# Fitting a minibinder to an outer membrane beta-barrel

How can a small helical protein grip a surface that mixes oily side chains with charged ones? It must bury the former without stripping water from the latter and leaving them unpaired. This site on an outer membrane protein beta-barrel domain-containing protein from Idiomarinaceae poses that problem. All structures and binding effects here are computed, so experiments might show otherwise.

Target: MFIQARSLKYFLLLTILGFLNTTISANAFANDDDNILHGPNWRVLDISYATERDRDSDAKADVLNLRASLPVMAHGLFAVELNAGEITNGQNLGDMNAYQLNLMGGLRMAASDSADLFVLAGATRVEMETDSYNVGEHGFITQAGMRGRLNENLDISSYIQFSKTGGMSTSSWHGDVRYNLFERVDLYLGAGIYSRAWSGKIGFSLHF

Starting binder, 69 residues: HMSRKTQKILFRILRLKVPYSGYPPDDDIDDEDEKEEKREILEEIQALEAELAESMAEDEAEDRRRRGQ

A model of the two together, with the target as the first chain:
Amino acid sequence: MFIQARSLKYFLLLTILGFLNTTISANAFANDDDNILHGPNWRVLDISYATERDRDSDAKADVLNLRASLPVMAHGLFAVELNAGEITNGQNLGDMNAYQLNLMGGLRMAASDSADLFVLAGATRVEMETDSYNVGEHGFITQAGMRGRLNENLDISSYIQFSKTGGMSTSSWHGDVRYNLFERVDLYLGAGIYSRAWSGKIGFSLHF
Amino acid sequence: HMSRKTQKILFRILRLKVPYSGYPPDDDIDDEDEKEEKREILEEIQALEAELAESMAEDEAEDRRRRGQ
């Protein structure tokens, strides 16, 4: 997230609402005996375009997002995420580029036959680039939530993210949907809510 | 050459300048809550710019000691 959030209380509220919403959605689709579902496929590459918009001002970012995950042993996860974006605002700042790399490891655990709980933690690096200089900072990032299949074609997830980079904290809630188009290709849609911004993503997920 | 302290301050300033730059000029803001939000960000930027100036002065003084001594 390249647009900063400064209020934690709305974060906690949105996190609770997002978690409750995911739980309700999973229950609404349960108990169809014709759908013998397995848990979500954690071997996936997501390629998406994201927009990030400040809620109160005209600041925005256009972001290329790449995310790859891989299951490790029975209950482990590894994930890499790359964001490359341009921040535009229409006011006296000029164009700015930003880049983020996240390296994360963690755990997954079955919550049901078709859904997993997960937690990821790791390192993050953010660089911001202007005409005059580059500055970068590193920090930590965590993600926690749930991912599950609603049917054989539909995968949803809901998670919270916390990061701290160069003394600045960011928290967010994210919801993702994957709809199967072809054998190994899904349509990928995502949304993120931050204390003063929101984001939307569209792209594809490749299973391997 | 910038010290790591100076780089950190600059990073924070840039992170705040992004949302700040998306607000209209003060004369065009009718909503008092929006004015207050803009002002709060500006105050934080100004505080960090003061820290930046101090940190850059410390960097320059250190460079002078290395060169002149």
């Amino acid at each position: 997230m390249f647009i900063q959030a400064r209020s934690l209380k709305y974060f906690l509220l949105l996190t609770i609402l997002g978690f409750l919403n995911t739980t309700i959605s999973a229950n609404a689709f349960a108990n169809d005996d014709d759908n013998i579902l397995h848990g979500p496929n954690w071997r996936v590459l997501d390629i998406s375009y994201a927009t990030e918009r400040d809620r109160d001002s005209d600041a925005k970012a256009d972001v290329l997002n790449l995310r790859a995950s891989l299951p490790v042993m029975a209950h482990g996860l590894f994930a890499v995420e790359l964001n490359a974006g341009e921040i535009t605002n229409g006011q006296n700042l000029g164009d700015m580029n930003a880049y983020q790399l996240n390296l994360m490891g963690g755990l997954r655990m079955a919550a049901s036959d078709s859904a997993d709980l997960f937690v990821l933690a790791g390192a993050t690096r953010v660089e911001m680039e202007t005409d005059s200089y580059n500055v970068g900072e590193h920090g930590f990032i965590t993600q926690a939530g749930m991912r599950g299949r609603l049917n054989e074609n539909l995968d949803i997830s809901s998670y919270i993210q916390f990061s701290k980079t160069g003394g600045m904290s960011t928290s967010s809630w994210h919801g993702d949907v994957r709809y199967n188009l072809f054998e190994r290709v899904d349509l990928y849609l995502g949304a993120g809510i931050y204390s003063r911004a929101w984001s939307g993503k569209i792209g594809f997920s490749l299973h391997f | 050459h910038m010290s790591r302290k100076t780089q950190k301050i600059l990073f924070r300033i840039l992170r705040l300048k992004v949302p700040y730059s998306g607000y209209p000029p003060d004369d065009d803001i009718d909503d008092e809550d929006e004015k207050e939000e803009k002002r709060e960000i500006l105050e934080e930027i100004q505080a960090l710019e003061a820290e930046l100036a101090e940190s850059m002065a410390e960097d320059e003084a250190e460079d002078r000691r290395r060169r002149g001594q």

The binder's first helix lays L10, F11 and L14 against a patch including target M96, M128, Y133 and V135. Its far end and the following loop approach target D56, S57 and R196, and a second helix follows. Each variant is made from the running best, initially this design.

## P19->N + G22->S

Is this variant an improvement over the starting design for binding the target?

Prediction: Yes, a large improvement.

At the first helix's end, S22 trades glycine's backbone hydrogen bond with target D58 for packing and a hydrogen bond with target R196. N19 makes no lasting contact, but binder S21 takes over proline's backbone bond to target S57. Either substitution could be responsible, and both enter the running best.

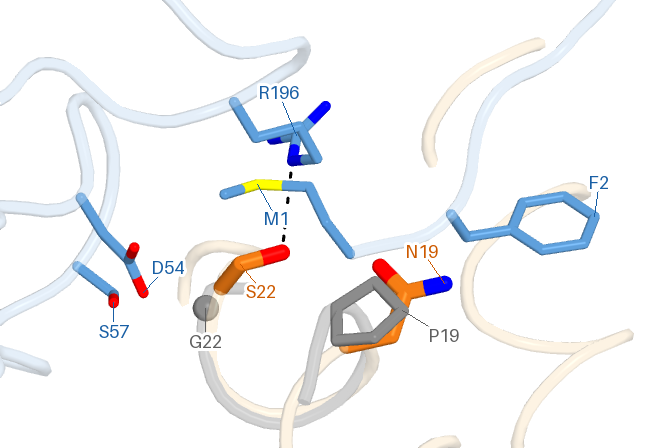
G22->S + P19->N near target S57 and R196, with old side chains gray, new ones orange and target residues blue. Dashes in these pictures mark polar contacts in a single prediction; a bond that most other predictions lack is treated as absent in the text.

## L16->I + K17->R + N19->E

How is binding affected by these first-helix substitutions?

Prediction: Very negatively.

L16 and K17 normally touch target M168 and L93. The variant cannot be placed reliably, so contacts offer no explanation.

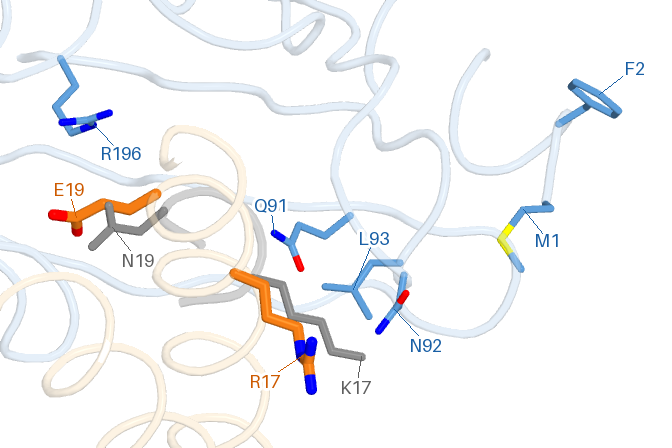
K17->R + N19->E with target Q91, L93 and R196.

## Q7->A + P24->I + D33->E

Would swapping the running best for this variant improve our binder?

Prediction: No, a major setback.

The substitutions replace side chains resting on target V135 (Q7) and D56 (P24), while D33 has no steady partner. No dependable pose emerges, leaving the cause open.

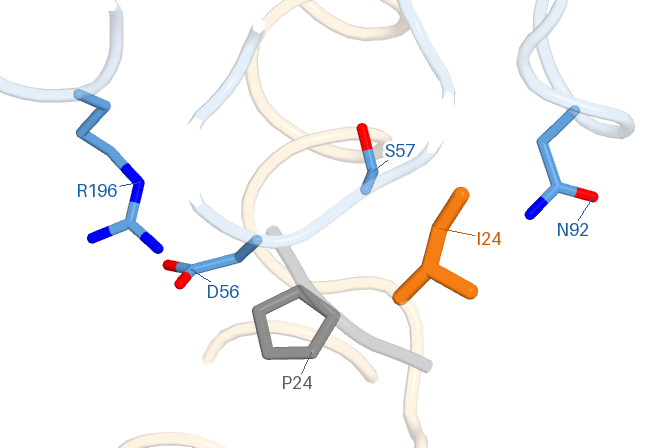
P24->I with target D56 and S57.

## Q7->N + R15->S + S22->F

Do these substitutions weaken or strengthen binding?

Prediction: They strengthen it.

F22 spreads across target R53, A59, K60 and A197, while its backbone hydrogen-bonds to target R196. The shorter amide of N7 stays on target V135 and adds a hydrogen bond to the backbone of target G136. S15 keeps target M168 but gives up M128 and T170. Ring burial and the new amide bond plausibly help, though neither is isolated. This becomes the running best.

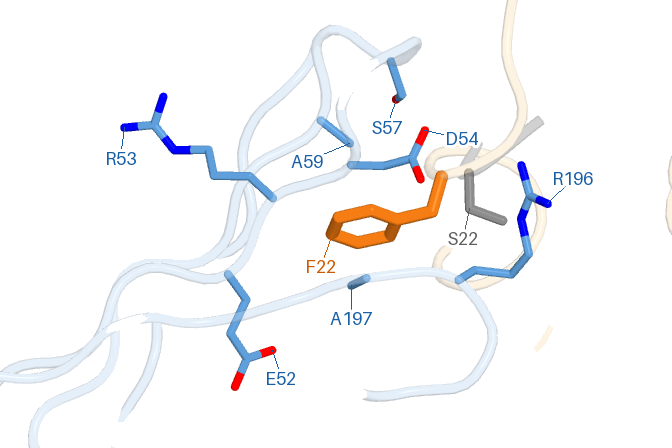
S22->F with target R53, A59, R196 and A197.

## Y23->F + E34->D + A47->E

What impact do these substitutions have on binding strength?

Prediction: It is essentially unaffected.

Loop residue 23 still leans on target R196 without its hydroxyl, and D34 preserves the second helix's salt bridge to that arginine, although binder F22 loses its backbone bond there. Position 47 stays out of contact. The running best stands.

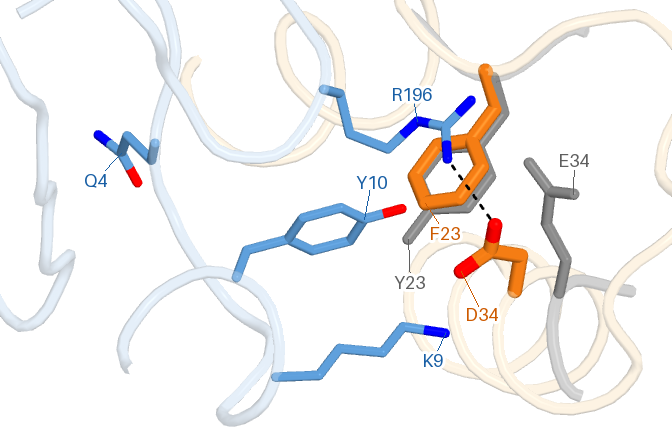
Y23->F + E34->D with target K9, Y10 and R196.

## L16->M + Y23->L + M56->E

In the model, does this variant tighten or loosen the complex?

Prediction: It loosens it.

M16 retains target M168, and L23 retains target R196 while adding a backbone bond to target Q91. On the second helix, however, E56 nearly loses methionine's contact with target Y133. That lost nonpolar packing may outweigh the gains.

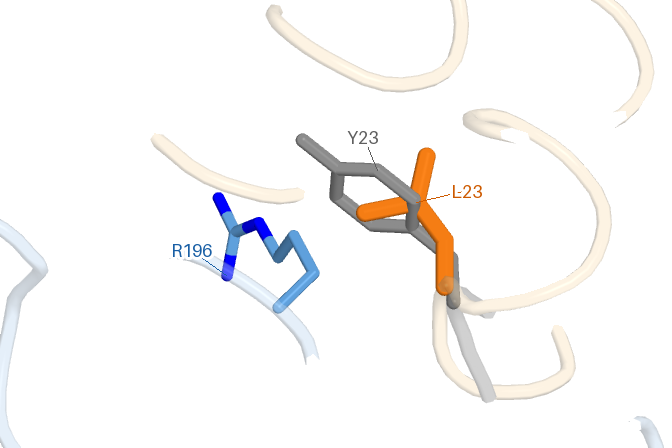
Y23->L beside target R196.

## N7->Q + S15->Q + S21->Y

Does this variant improve on the running best for binding?

Prediction: No, it is a big step backward.

Q15 gains a hydrogen bond to the backbone of target T165, and Y21 reaches target N89 and L93. But position 7 loses its bond to target G136, and position 21 its bond to target S57. The larger side chains apparently fail to repay those losses.

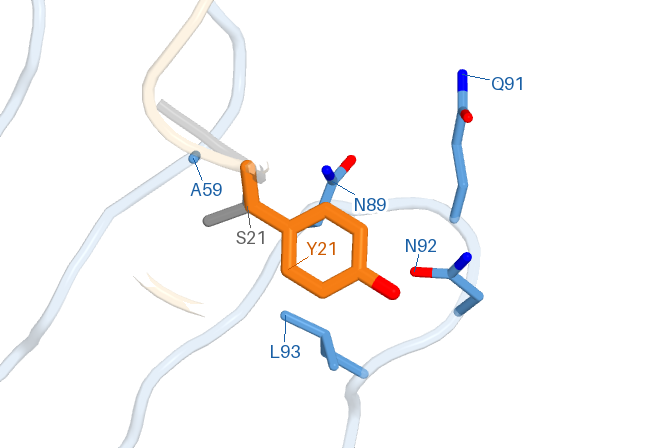
S21->Y with target N89 and L93.

## R12->L + F22->Y + P24->K

How does binding respond to these substitutions?

Prediction: Negatively.

L12 keeps target M168 and adds G167, and K24 forms a salt bridge with target D56. Y22 gains target D54 but loses K60 and the backbone bond to R196. The hydroxyl may reseat the ring unfavorably, or the loop may miss proline's rigidity.

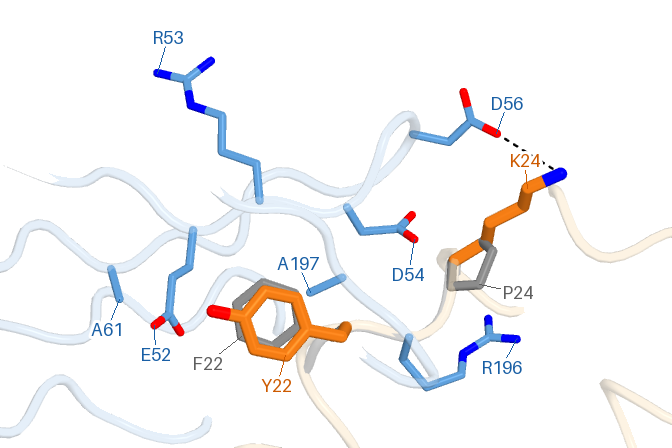
F22->Y + P24->K with target R53, D54, D56 and R196.

## F22->V + E34->D

Would adopting this variant improve our binder?

Prediction: No, a setback.

V22 touches target I3, D54 and R196 instead of the surface the ring covers. D34 keeps its salt bridge and appears in the earlier neutral variant, so suspicion falls on valine, which is small and poorly suited to helices.

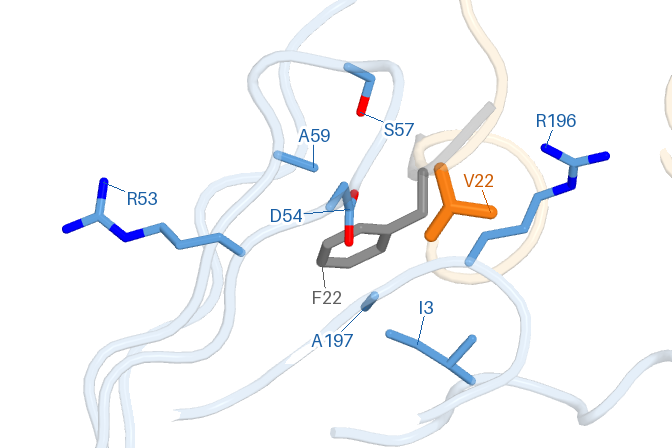
F22->V with target I3, D54 and R196.

## N7->M + L14->A + S21->M

Does this combination weaken or strengthen binding?

Prediction: It weakens it.

M7 still meets target V135 but has no amide for target G136. A14 keeps target M96 and M128 but falls short of T130. The added packing of M21 on target G90 and L93 seems insufficient compensation.

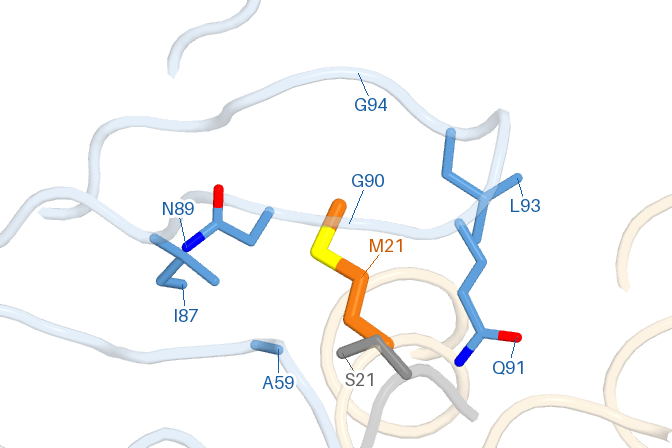
S21->M with target G90 and L93.

## L10->Y + R12->M

What happens to binding strength with this pair?

Prediction: It decreases.

Both positions keep their target partners: Y133 and V135 for position 10, M168 for position 12. Binder M56 loses target Y133, perhaps displaced by the larger ring, but the contacts give no firm explanation.

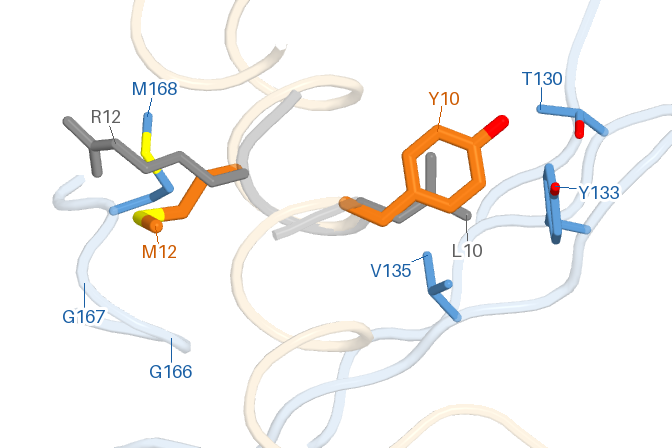
L10->Y + R12->M with target Y133, V135 and M168.

## N7->Q + N19->D + F22->L

Do these substitutions tighten or loosen the modelled complex?

Prediction: They loosen it.

Q7, one carbon longer than asparagine, misses the bond to target G136. L22 touches only target R196, suggesting that hydrophobicity alone cannot replace a broad ring. D19 picks up target I3 without rescuing the variant.

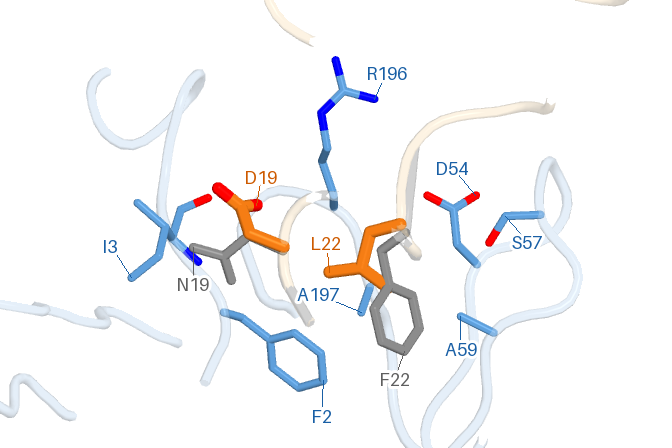
F22->L + N19->D with target I3, A59 and R196.

## N7->E + L10->W

Is this variant a better binder than the running best?

Prediction: No, it is far worse.

E7 loses the bond to target G136 and only grazes V135, and its charge may be unwelcome near target E137. W10 keeps leucine's partners, but binder M2 and M56 lose those same residues, target V135 and Y133, possibly through crowding.

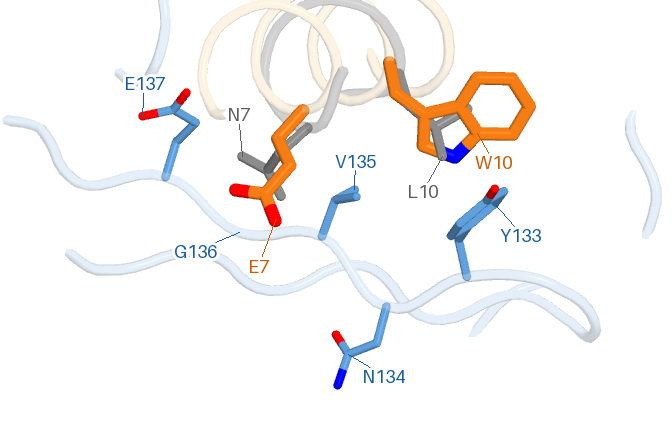
L10->W + N7->E with target Y133, V135, G136 and E137.

## H1->K + S15->G + V18->L

How is binding affected by this combination?

Prediction: Negatively.

L18 reaches target I87 as well as M96, but binder K17 leaves target L93 and binder S21 loses its bond to target S57. G15 only brushes target M168 and may destabilize the helix. Position 1 remains unengaged.

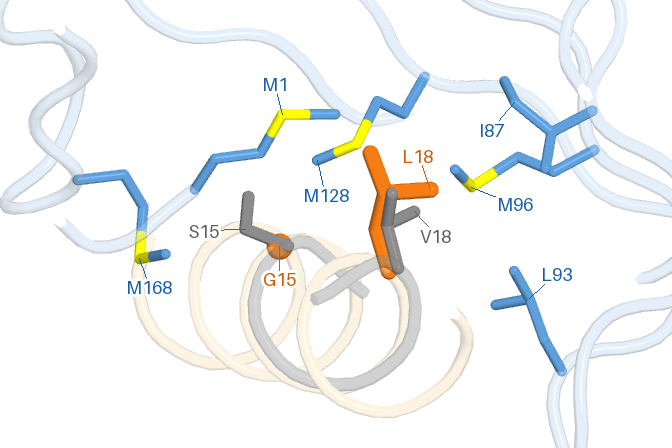
V18->L + S15->G with target I87, M96 and M168.

## K8->R + K17->R + P24->R

Would switching to these arginines improve our binder?

Prediction: No, it would set us back.

R8 makes fuller contact with target E137 and R24 stays on target D56, yet neither forms a salt bridge. R17 largely withdraws from target L93, and binder S21 loses its bond to target S57. Merely placing opposite charges nearby appears insufficient.

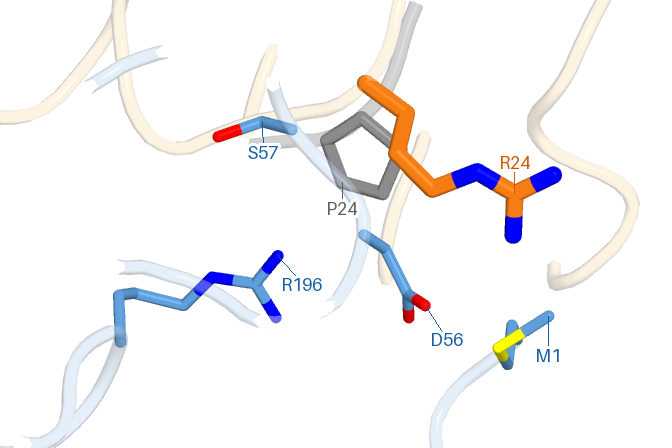
P24->R with target D56 and S57.

## R12->F + L16->A

Does this pair weaken or strengthen binding?

Prediction: It weakens it greatly.

F12 extends beyond target M168 onto M1, G166 and G167, while A16 almost lets go of that same M168. The binder shifts, separating its L14 from target M96 and its F22 from target R53 and K60. Local gains seem to cost packing elsewhere.

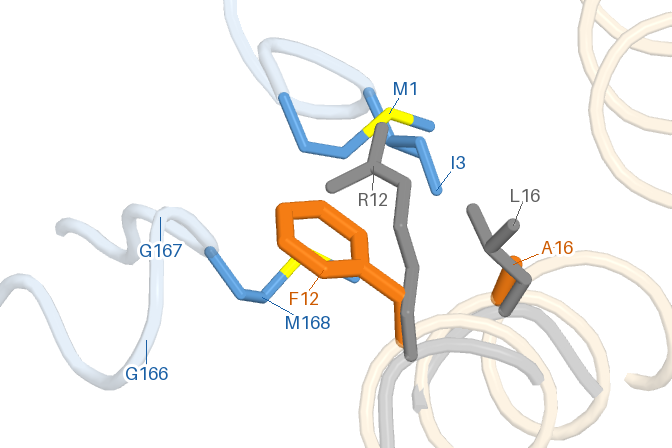
R12->F + L16->A with target M1, G166, G167 and M168.

## R12->F + S15->M

What is this pair's impact on binding strength?

Prediction: It falls sharply.

Both positions retain target M168, with F12 adding target G167 and M15 adding target M128. These contacts do not explain the drop. Both F12 variants fare very poorly, which casts suspicion on the ring without isolating it.

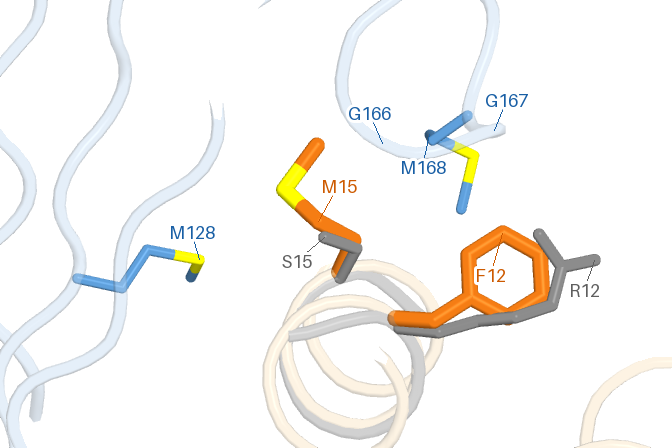
R12->F + S15->M with target M128, G167 and M168.

## N7->S + R12->T

In the model, do these substitutions tighten or loosen the complex?

Prediction: They loosen it.

S7 loses the hydrogen bond to target G136 and only skims V135, while T12 scarcely reaches target M168. Both side chains may simply be too short.

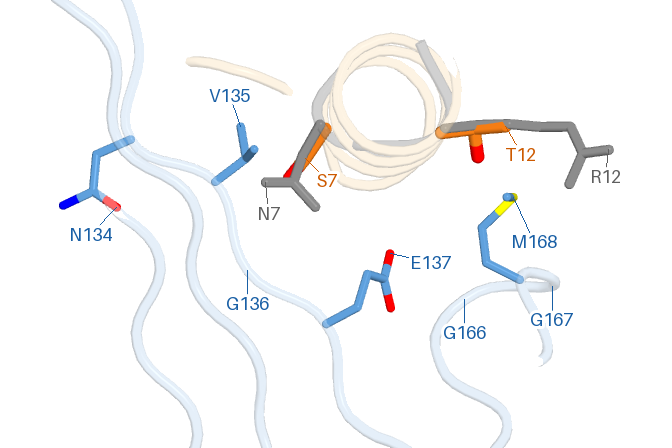
N7->S + R12->T with target V135, G136 and M168.

## The resulting design

The overall best carries Q7->N + R15->S + P19->N + G22->F, with position 22 reached by way of serine. It is predicted to bind far better than the start, through a confidently modelled interface.

Final binder: HMSRKTNKILFRILSLKVNYSFYPPDDDIDDEDEKEEKREILEEIQALEAELAESMAEDEAEDRRRRGQ

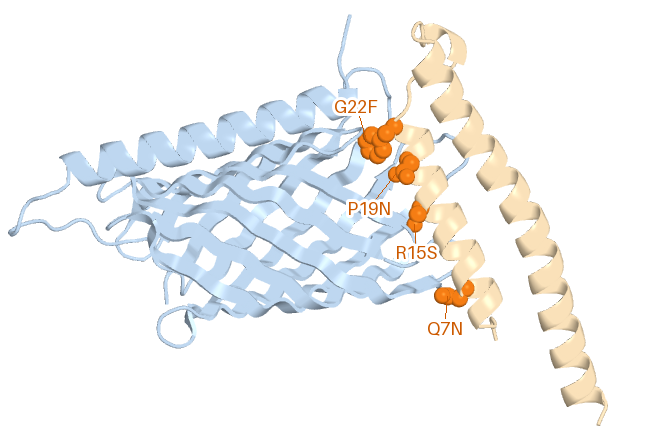
The whole final complex, with the target pale blue, the binder pale orange and side chains that differ from the start as orange spheres.

## What this target wants

The predictions favor a nonpolar helix face anchored at both ends. In the middle, binder L10 covers target Y133 and V135, binder F11 lies among target V126, M128 and V135, and binder L14 meets target M96, M128 and T130. F11 is never varied, so its role rests on contacts alone.

At one end, they favor asparagine at binder position 7, a short amide that bonds to the backbone of target G136. At the other, they favor phenylalanine at 22, lying across target R53, A59, K60 and A197. Nearby, target R196 accepts either tested aromatic at binder 23 and either acid at binder 34.

Because substitutions come in groups, advice on single positions is inference. The predictions favor keeping binder R12, S15 and L16 around target M168, along with binder S21, P24 and M56. They disfavor large rings at binder 10 or 12, smaller aliphatic side chains or tyrosine at 22, and new contacts bought at the expense of existing packing and hydrogen bonds.